The target is a Rho termination factor N-terminal domain-containing protein from an unclassified Blastomonas; the sequence shown may be just one domain. Its binding site is mostly helical and rich in nonpolar side chains, with some polar and acidic ones.

Target sequence: MPLYTVMTRLLGREPNSEDMPGSVIPMDEDEARELVDLGVLEPAPDDAVATDGSDPIEAALGSLNLKQLKAFAAAAQVDLGSVAKKAEIQQLLALTVDRDDADQVAAFIVMAETAKAS

Starting design, a 72-residue helical minibinder: SSKPSKKEASKIFKALIASAAKILNALSKGDPKEAEKNLKEFKKNAKELGGEIFAKLAEELEKAIEELKKKQ

Modelled complex:
Amino acid sequence: MPLYTVMTRLLGREPNSEDMPGSVIPMDEDEARELVDLGVLEPAPDDAVATDGSDPIEAALGSLNLKQLKAFAAAAQVDLGSVAKKAEIQQLLALTVDRDDADQVAAFIVMAETAKAS
Amino acid sequence: SSKPSKKEASKIFKALIASAAKILNALSKGDPKEAEKNLKEFKKNAKELGGEIFAKLAEELEKAIEELKKKQ
Repeated sequence: MPLYTVMTRLLGREPNSEDMPGSVIPMDEDEARELVDLGVLEPAPDDAVATDGSDPIEAALGSLNLKQLKAFAAAAQVDLGSVAKKAEIQQLLALTVDRDDADQVAAFIVMAETAKAS
Repeated sequence: SSKPSKKEASKIFKALIASAAKILNALSKGDPKEAEKNLKEFKKNAKELGGEIFAKLAEELEKAIEELKKKQ
């Protein structure tokens, strides 16, 4: 089953972590064709890994490079302290969100996507 | 000072997440009044943090609220 990267938020009213921009989802090729034509999806590379629903916070932070992670931390005024590796910055940022609150998780993902587009 | 302390910044950022969550929830319910109420709080917290990233997000959320109002 082909994989697609979600490029824009779907115009539904129900938040869904699989439909968030940056997610990699499996979709039937015929179904995806219209969404690719609209720019909502893009075909993912062959080595892409589907968002398996394990940890959407890790997925969102994993999409940011080191510069973007530092910019996000600076905007949030999260103190990085020493020179921090990518994984360490991701861990510090992940502590700011309540993973048991689905609305906060969705909001954090949108914030991470905003940092990526910056 | 004009900048919050580290402890205050953590509280402000957590409040930012909470207000964004409430905006997204209000949009999903089709309730633009609740979304606008929480957008005001989001903008206040974003201004106290001072970053441009969250100012851009506030603009996108405001657009989403305006689109919701047009559909009602």

All structures and outcomes here are predictions, untested by experiment. Each mutant carries one or two swaps in the working design, meaning the best binder so far.

## Mutant 1

What does F54Q do in binder helix 3?

Result: It is predicted to bind far worse. F54 rests against target F72, A75, A76 and M111, whereas the mutant cannot be placed reliably. A polar amide probably suits this nonpolar patch poorly. F54 stays.

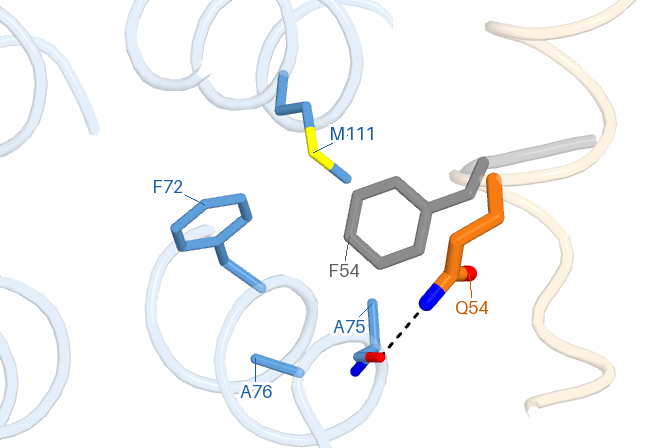
F54Q beside target F72, A75, A76 and M111, with the old side chain gray, the new orange and the target blue. Dashes in these pictures mark polar contacts in a single prediction; a bond that most other predictions lack is treated as absent in the text.

## Mutant 2

What about F54L together with the loop swap G51W?

Result: The pair is predicted to destabilize the complex greatly, leaving its arrangement uncertain, and is dropped. G51 only grazes target A75, so tryptophan might crowd that spot, while leucine offers less surface than the F54 ring. Either could be responsible.

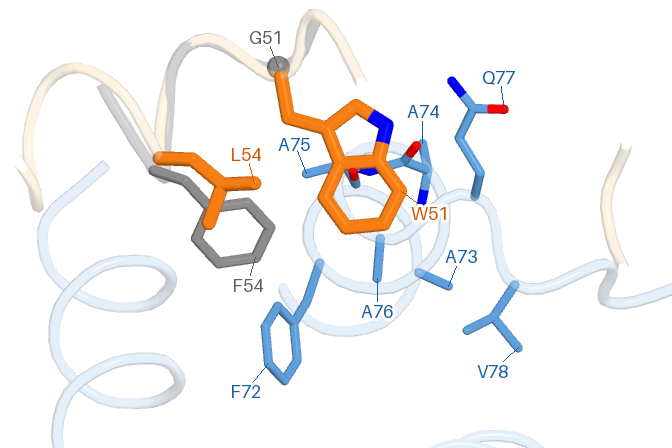
F54L and G51W, overlaid on the earlier pose, near target F72 through V78.

## Mutant 3

How does I17D fare in helix 1?

Result: Binding is predicted to weaken sharply, with no dependable model of the complex. I17 lies against target T96, V97, Q104 and M111, where burying a charge would probably be costly. I17 stays.

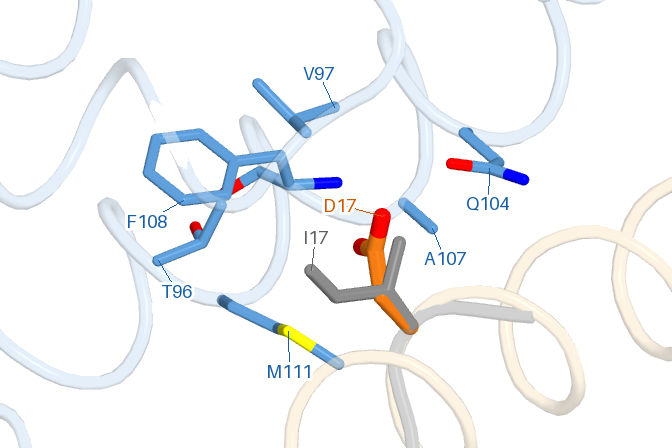
I17D, overlaid on the earlier pose, near target T96, V97, Q104 and M111.

## Mutant 4

What follows from L49K in helix 2 plus K71R in helix 3?

Result: The mutant is far inferior by the score, has no clear placement and is discarded. L49 contacts target A76 and Q77, with a backbone hydrogen bond to Q77, while K71 has no steady partner. That makes L49K the likelier cause, though it is not isolated.

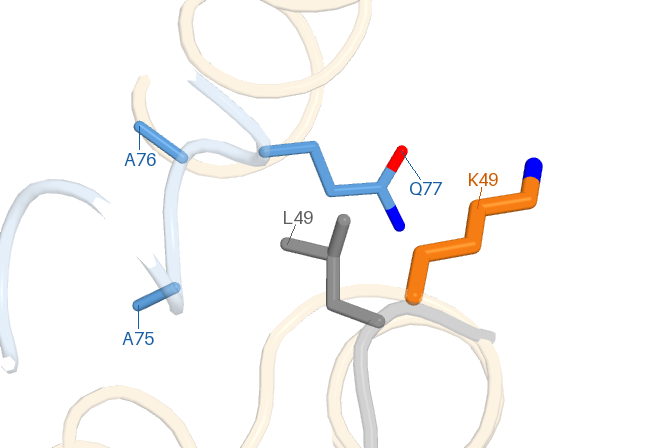
L49K beside target A75, A76 and Q77.

## Mutant 5

What happens with L68D, late in helix 3?

Result: It is predicted to bind much more weakly, in no definite orientation. Contacts do not explain this, since L68 has no steady hold on the target. Aspartate may disturb the binder's own fold. L68 stays.

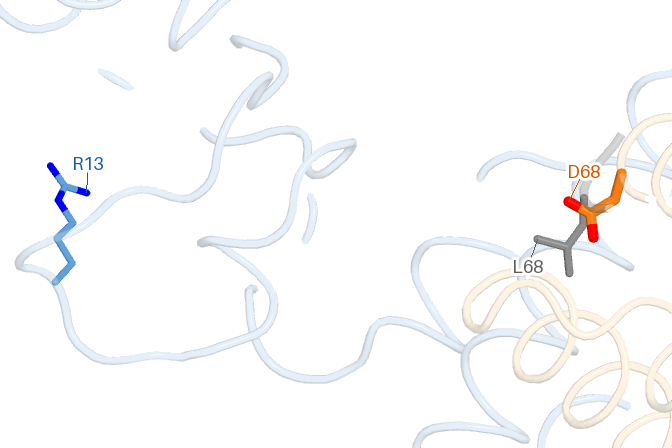
L68D with target R13.

## Mutant 6

How does the loop swap G51F do alone?

Result: It is predicted to destabilize the complex severely, and no trustworthy pose emerges. Glycine, which just brushes target A75, may be needed for its small size or its ability to make tight turns. Both ideas also fit the mutant containing G51W. G51 stays.

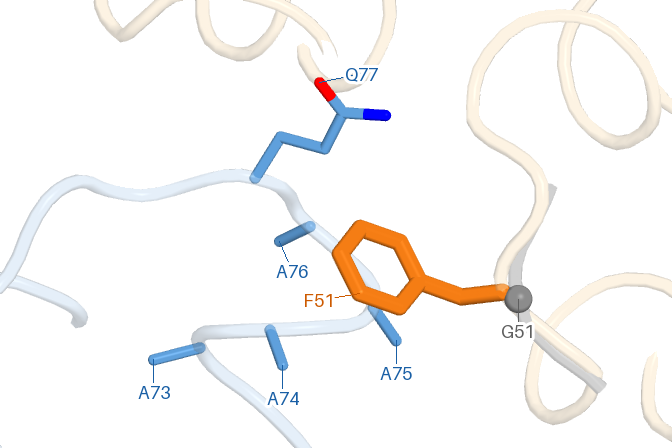
G51F, overlaid on the earlier pose, near target A73 through Q77.

## Mutant 7

What is the effect of I53A in helix 3?

Result: The mutant is predicted to bind far worse and cannot be positioned with confidence. I53 spans target A71, A75, T114 and A115, and alanine is probably too short to bridge them. I53 stays.

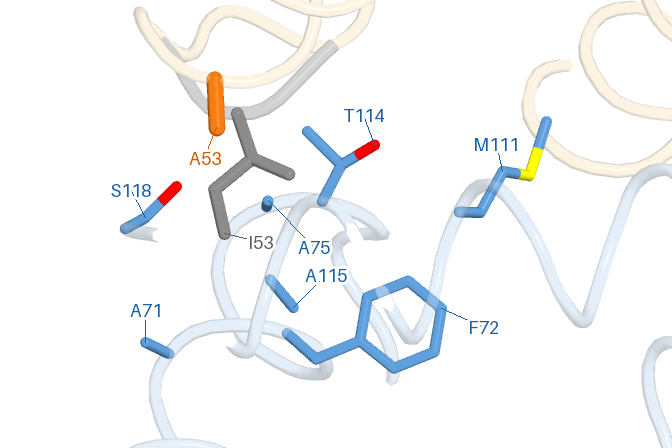
I53A, overlaid on the earlier pose, near target A71, A75, T114 and A115.

## Mutant 8

What if E48Q in helix 2 accompanies L68Q?

Result: Together they are predicted to weaken binding greatly, leaving the pose unresolved, and neither is kept. E48 scarcely reaches target Q77, so contacts explain little. A polar residue at binder position 68 may again upset the fold.

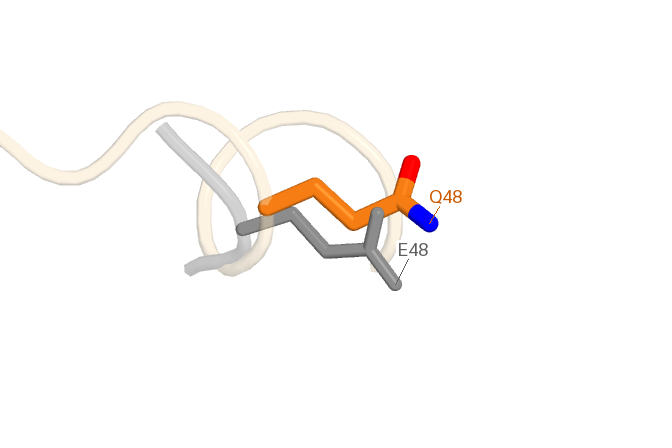
E48Q, with no target residue close enough to draw.

## Mutant 9

How does L57F fare in helix 3?

Result: It is predicted to bind worse. Both side chains meet target V110, M111 and T114, so the contacts offer no clear reason. The rigid ring may fit less comfortably. L57 stays.

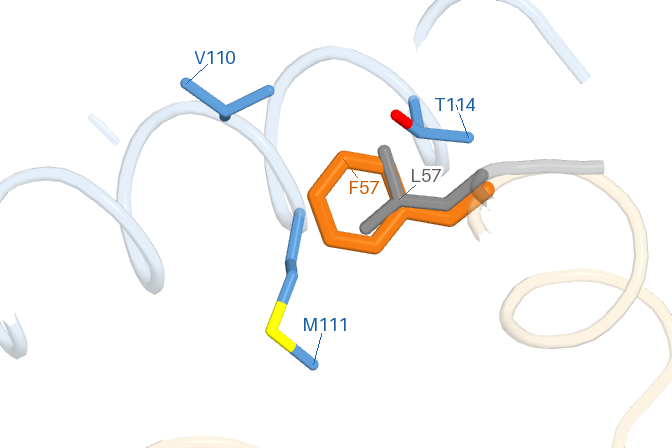
L57F beside target V110, M111 and T114.

## Mutant 10

What comes of L16A in helix 1 with K56I in helix 3?

Result: By the score the pair is far inferior, and its placement is uncertain. L16 leans on target M111, and K56 on target T114. Lost nonpolar packing or the removal of a surface charge could each matter. Both swaps are dropped.

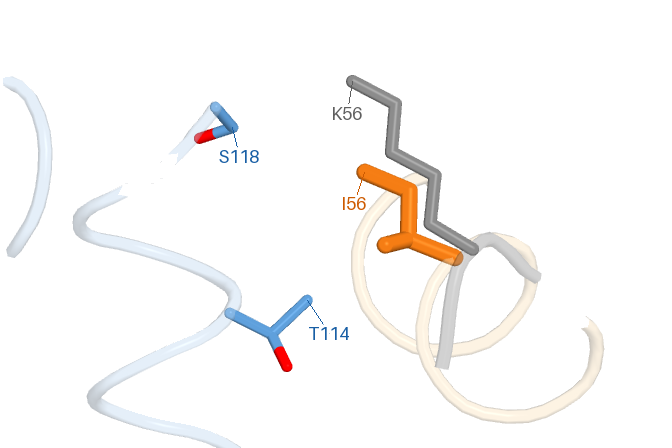
K56I beside target T114 and S118.

## Mutant 11

What does adding a hydroxyl through F54Y do?

Result: It is predicted to weaken binding drastically, with no reliable complex. The patch formed by target F72, A75, A76 and M111 may lack room or a hydrogen-bond partner for the hydroxyl. F54 stays.

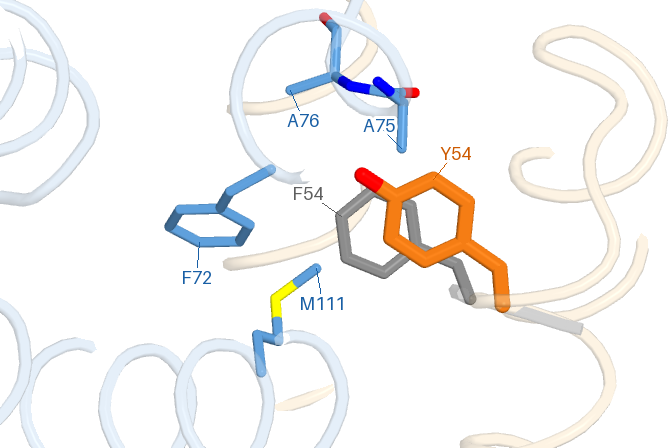
F54Y beside target F72, A75, A76 and M111.

## Mutant 12

How do L49I and K56R behave together?

Result: The mutant is predicted to bind much more weakly, lacks a settled pose and is set aside. Both swaps preserve chemical class, so shape may matter, either where L49 meets target A76 and Q77 or where K56 meets target T114.

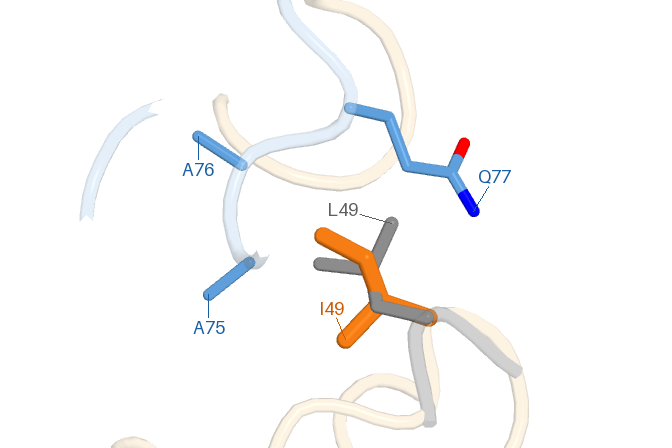
L49I beside target A75, A76 and Q77.

## Mutant 13

What happens with A20F in helix 1?

Result: It is predicted to destabilize the complex. A20 only skims target A107 and M111, while the ring presses on both and on V110. However, binder I53 loses target A71, and binder L57 loses target V110 and T114, suggesting that the bulk displaces helix 3. A20 stays.

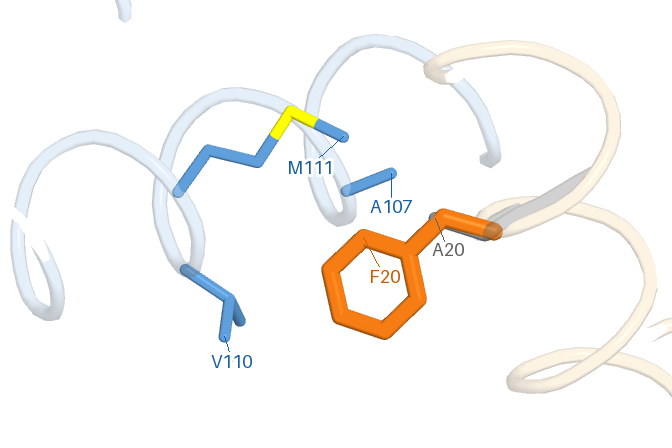
A20F, with the old binder overlaid on the new pose, near target A107, V110 and M111.

## Mutant 14

What about A9N in helix 1 combined with L68R?

Result: This pair is predicted to bind far worse, gives no convincing arrangement and is dropped. A9 sits against target Q77, where asparagine could be cramped, but losing L68 might suffice, as L68D suggests.

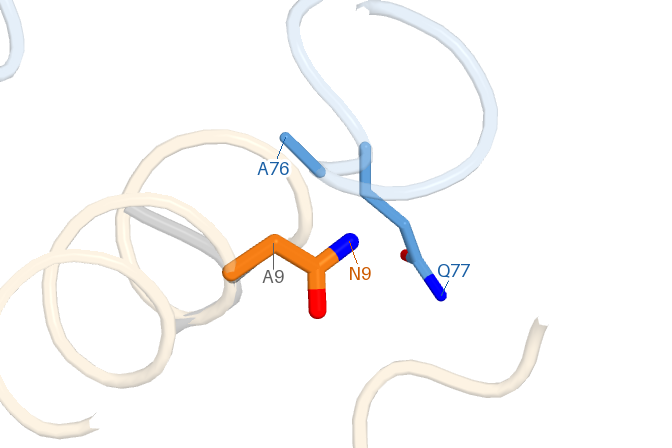
A9N, overlaid on the earlier pose, near target A76 and Q77.

## Mutant 15

What do K6N in helix 1 and F54V do together?

Result: They are predicted to destabilize the complex greatly, leaving its geometry in doubt. Asparagine cannot keep K6's salt bridge to target D79, and valine probably underfills the space F54 occupies. Their effects cannot be separated, and neither is kept.

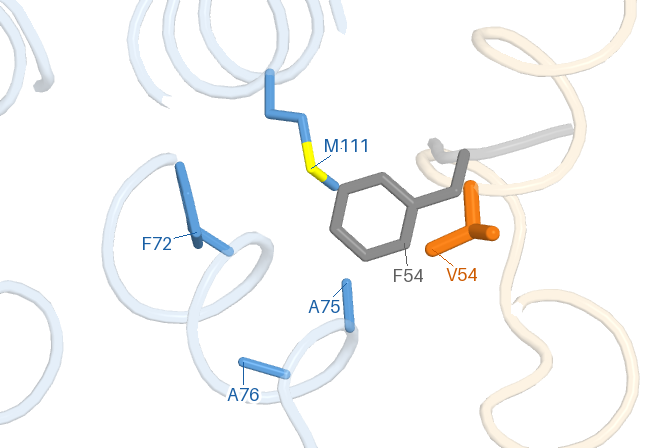
F54V beside target F72, A75, A76 and M111.

## Mutant 16

How does A18R fare in helix 1?

Result: It is predicted to bind far more tightly and joins the working design. A18 has no steady target contact, and arginine only brushes target Q104, so contacts hardly explain so large a gain. The positive charge may complement nearby target D103.

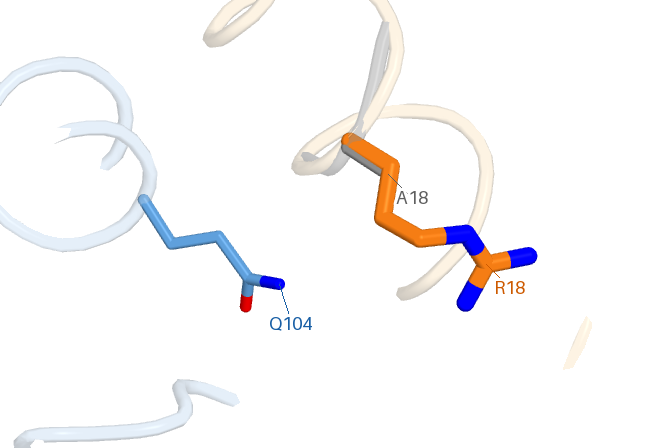
A18R beside target Q104.

## Mutant 17

What follows from adding L16M and A21P, both in helix 1?

Result: The mutant is far inferior by the score to the A18R design, has no secure pose and is discarded. L16 contacts target M111, and A21 nestles against target D103 and Q104. Proline tends to break helices and is the likelier cause, although L16M may contribute.

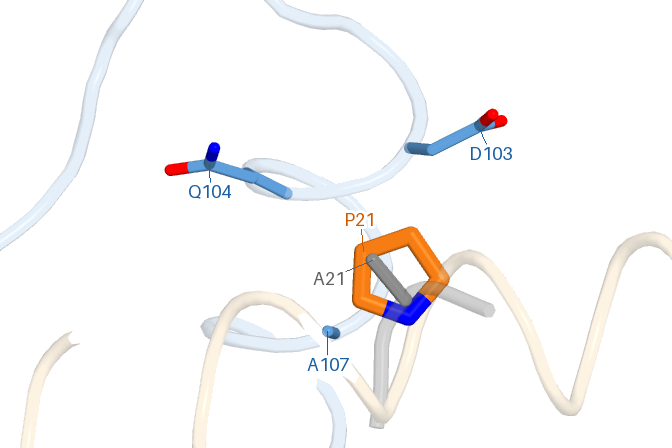
A21P, overlaid on the earlier pose, near target D103, Q104 and A107.

## Mutant 18

What comes of K3S in the opening loop with N25R in helix 1?

Result: The pair is predicted to strengthen binding, and both swaps are kept. N25, hydrogen-bonded to target D103 at the start, barely reaches it in the working design; R25 forms a salt bridge with it. Neither K3 nor S3 steadily touches the target, so the bridge is a plausible but unisolated cause.

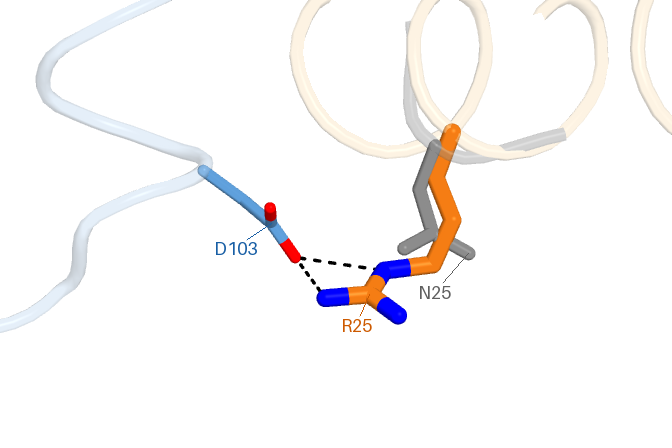
N25R beside target D103.

## What the target wants

The best design overall carries K3S, A18R and N25R and is predicted to bind far better than the start.

Final sequence: SSSPSKKEASKIFKALIRSAAKILRALSKGDPKEAEKNLKEFKKNAKELGGEIFAKLAEELEKAIEELKKKQ

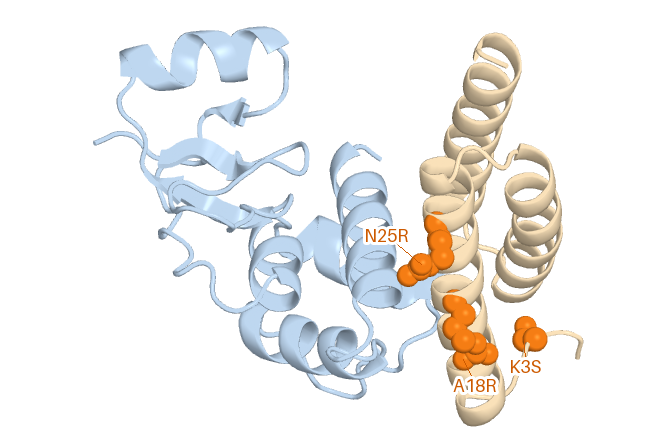
The final complex, with the target pale blue, the binder pale orange and the K3S, A18R and N25R side chains as orange spheres.

The predictions favor a closely fitted nonpolar core. Binder F13, L16, I17, F54 and L57 surround target M111, flanked by binder L24, L49 and I53. Single swaps support phenylalanine at 54, isoleucine at 17 and 53, and leucine at 57; the case for the others rests on modelled contacts or paired swaps.

Around that core, they favor positive side chains near the target's acids: binder K6 pairs with target D79, binder R25 pairs with target D103, and binder R18 brings a large predicted gain with little direct contact.

They disfavor polar groups at binder positions 17 and 54, trimming at 53, rings at 20, 51 and 57, and probably proline within helix 1. They also favor keeping L68, which may support the binder's fold despite having no steady contact with the target.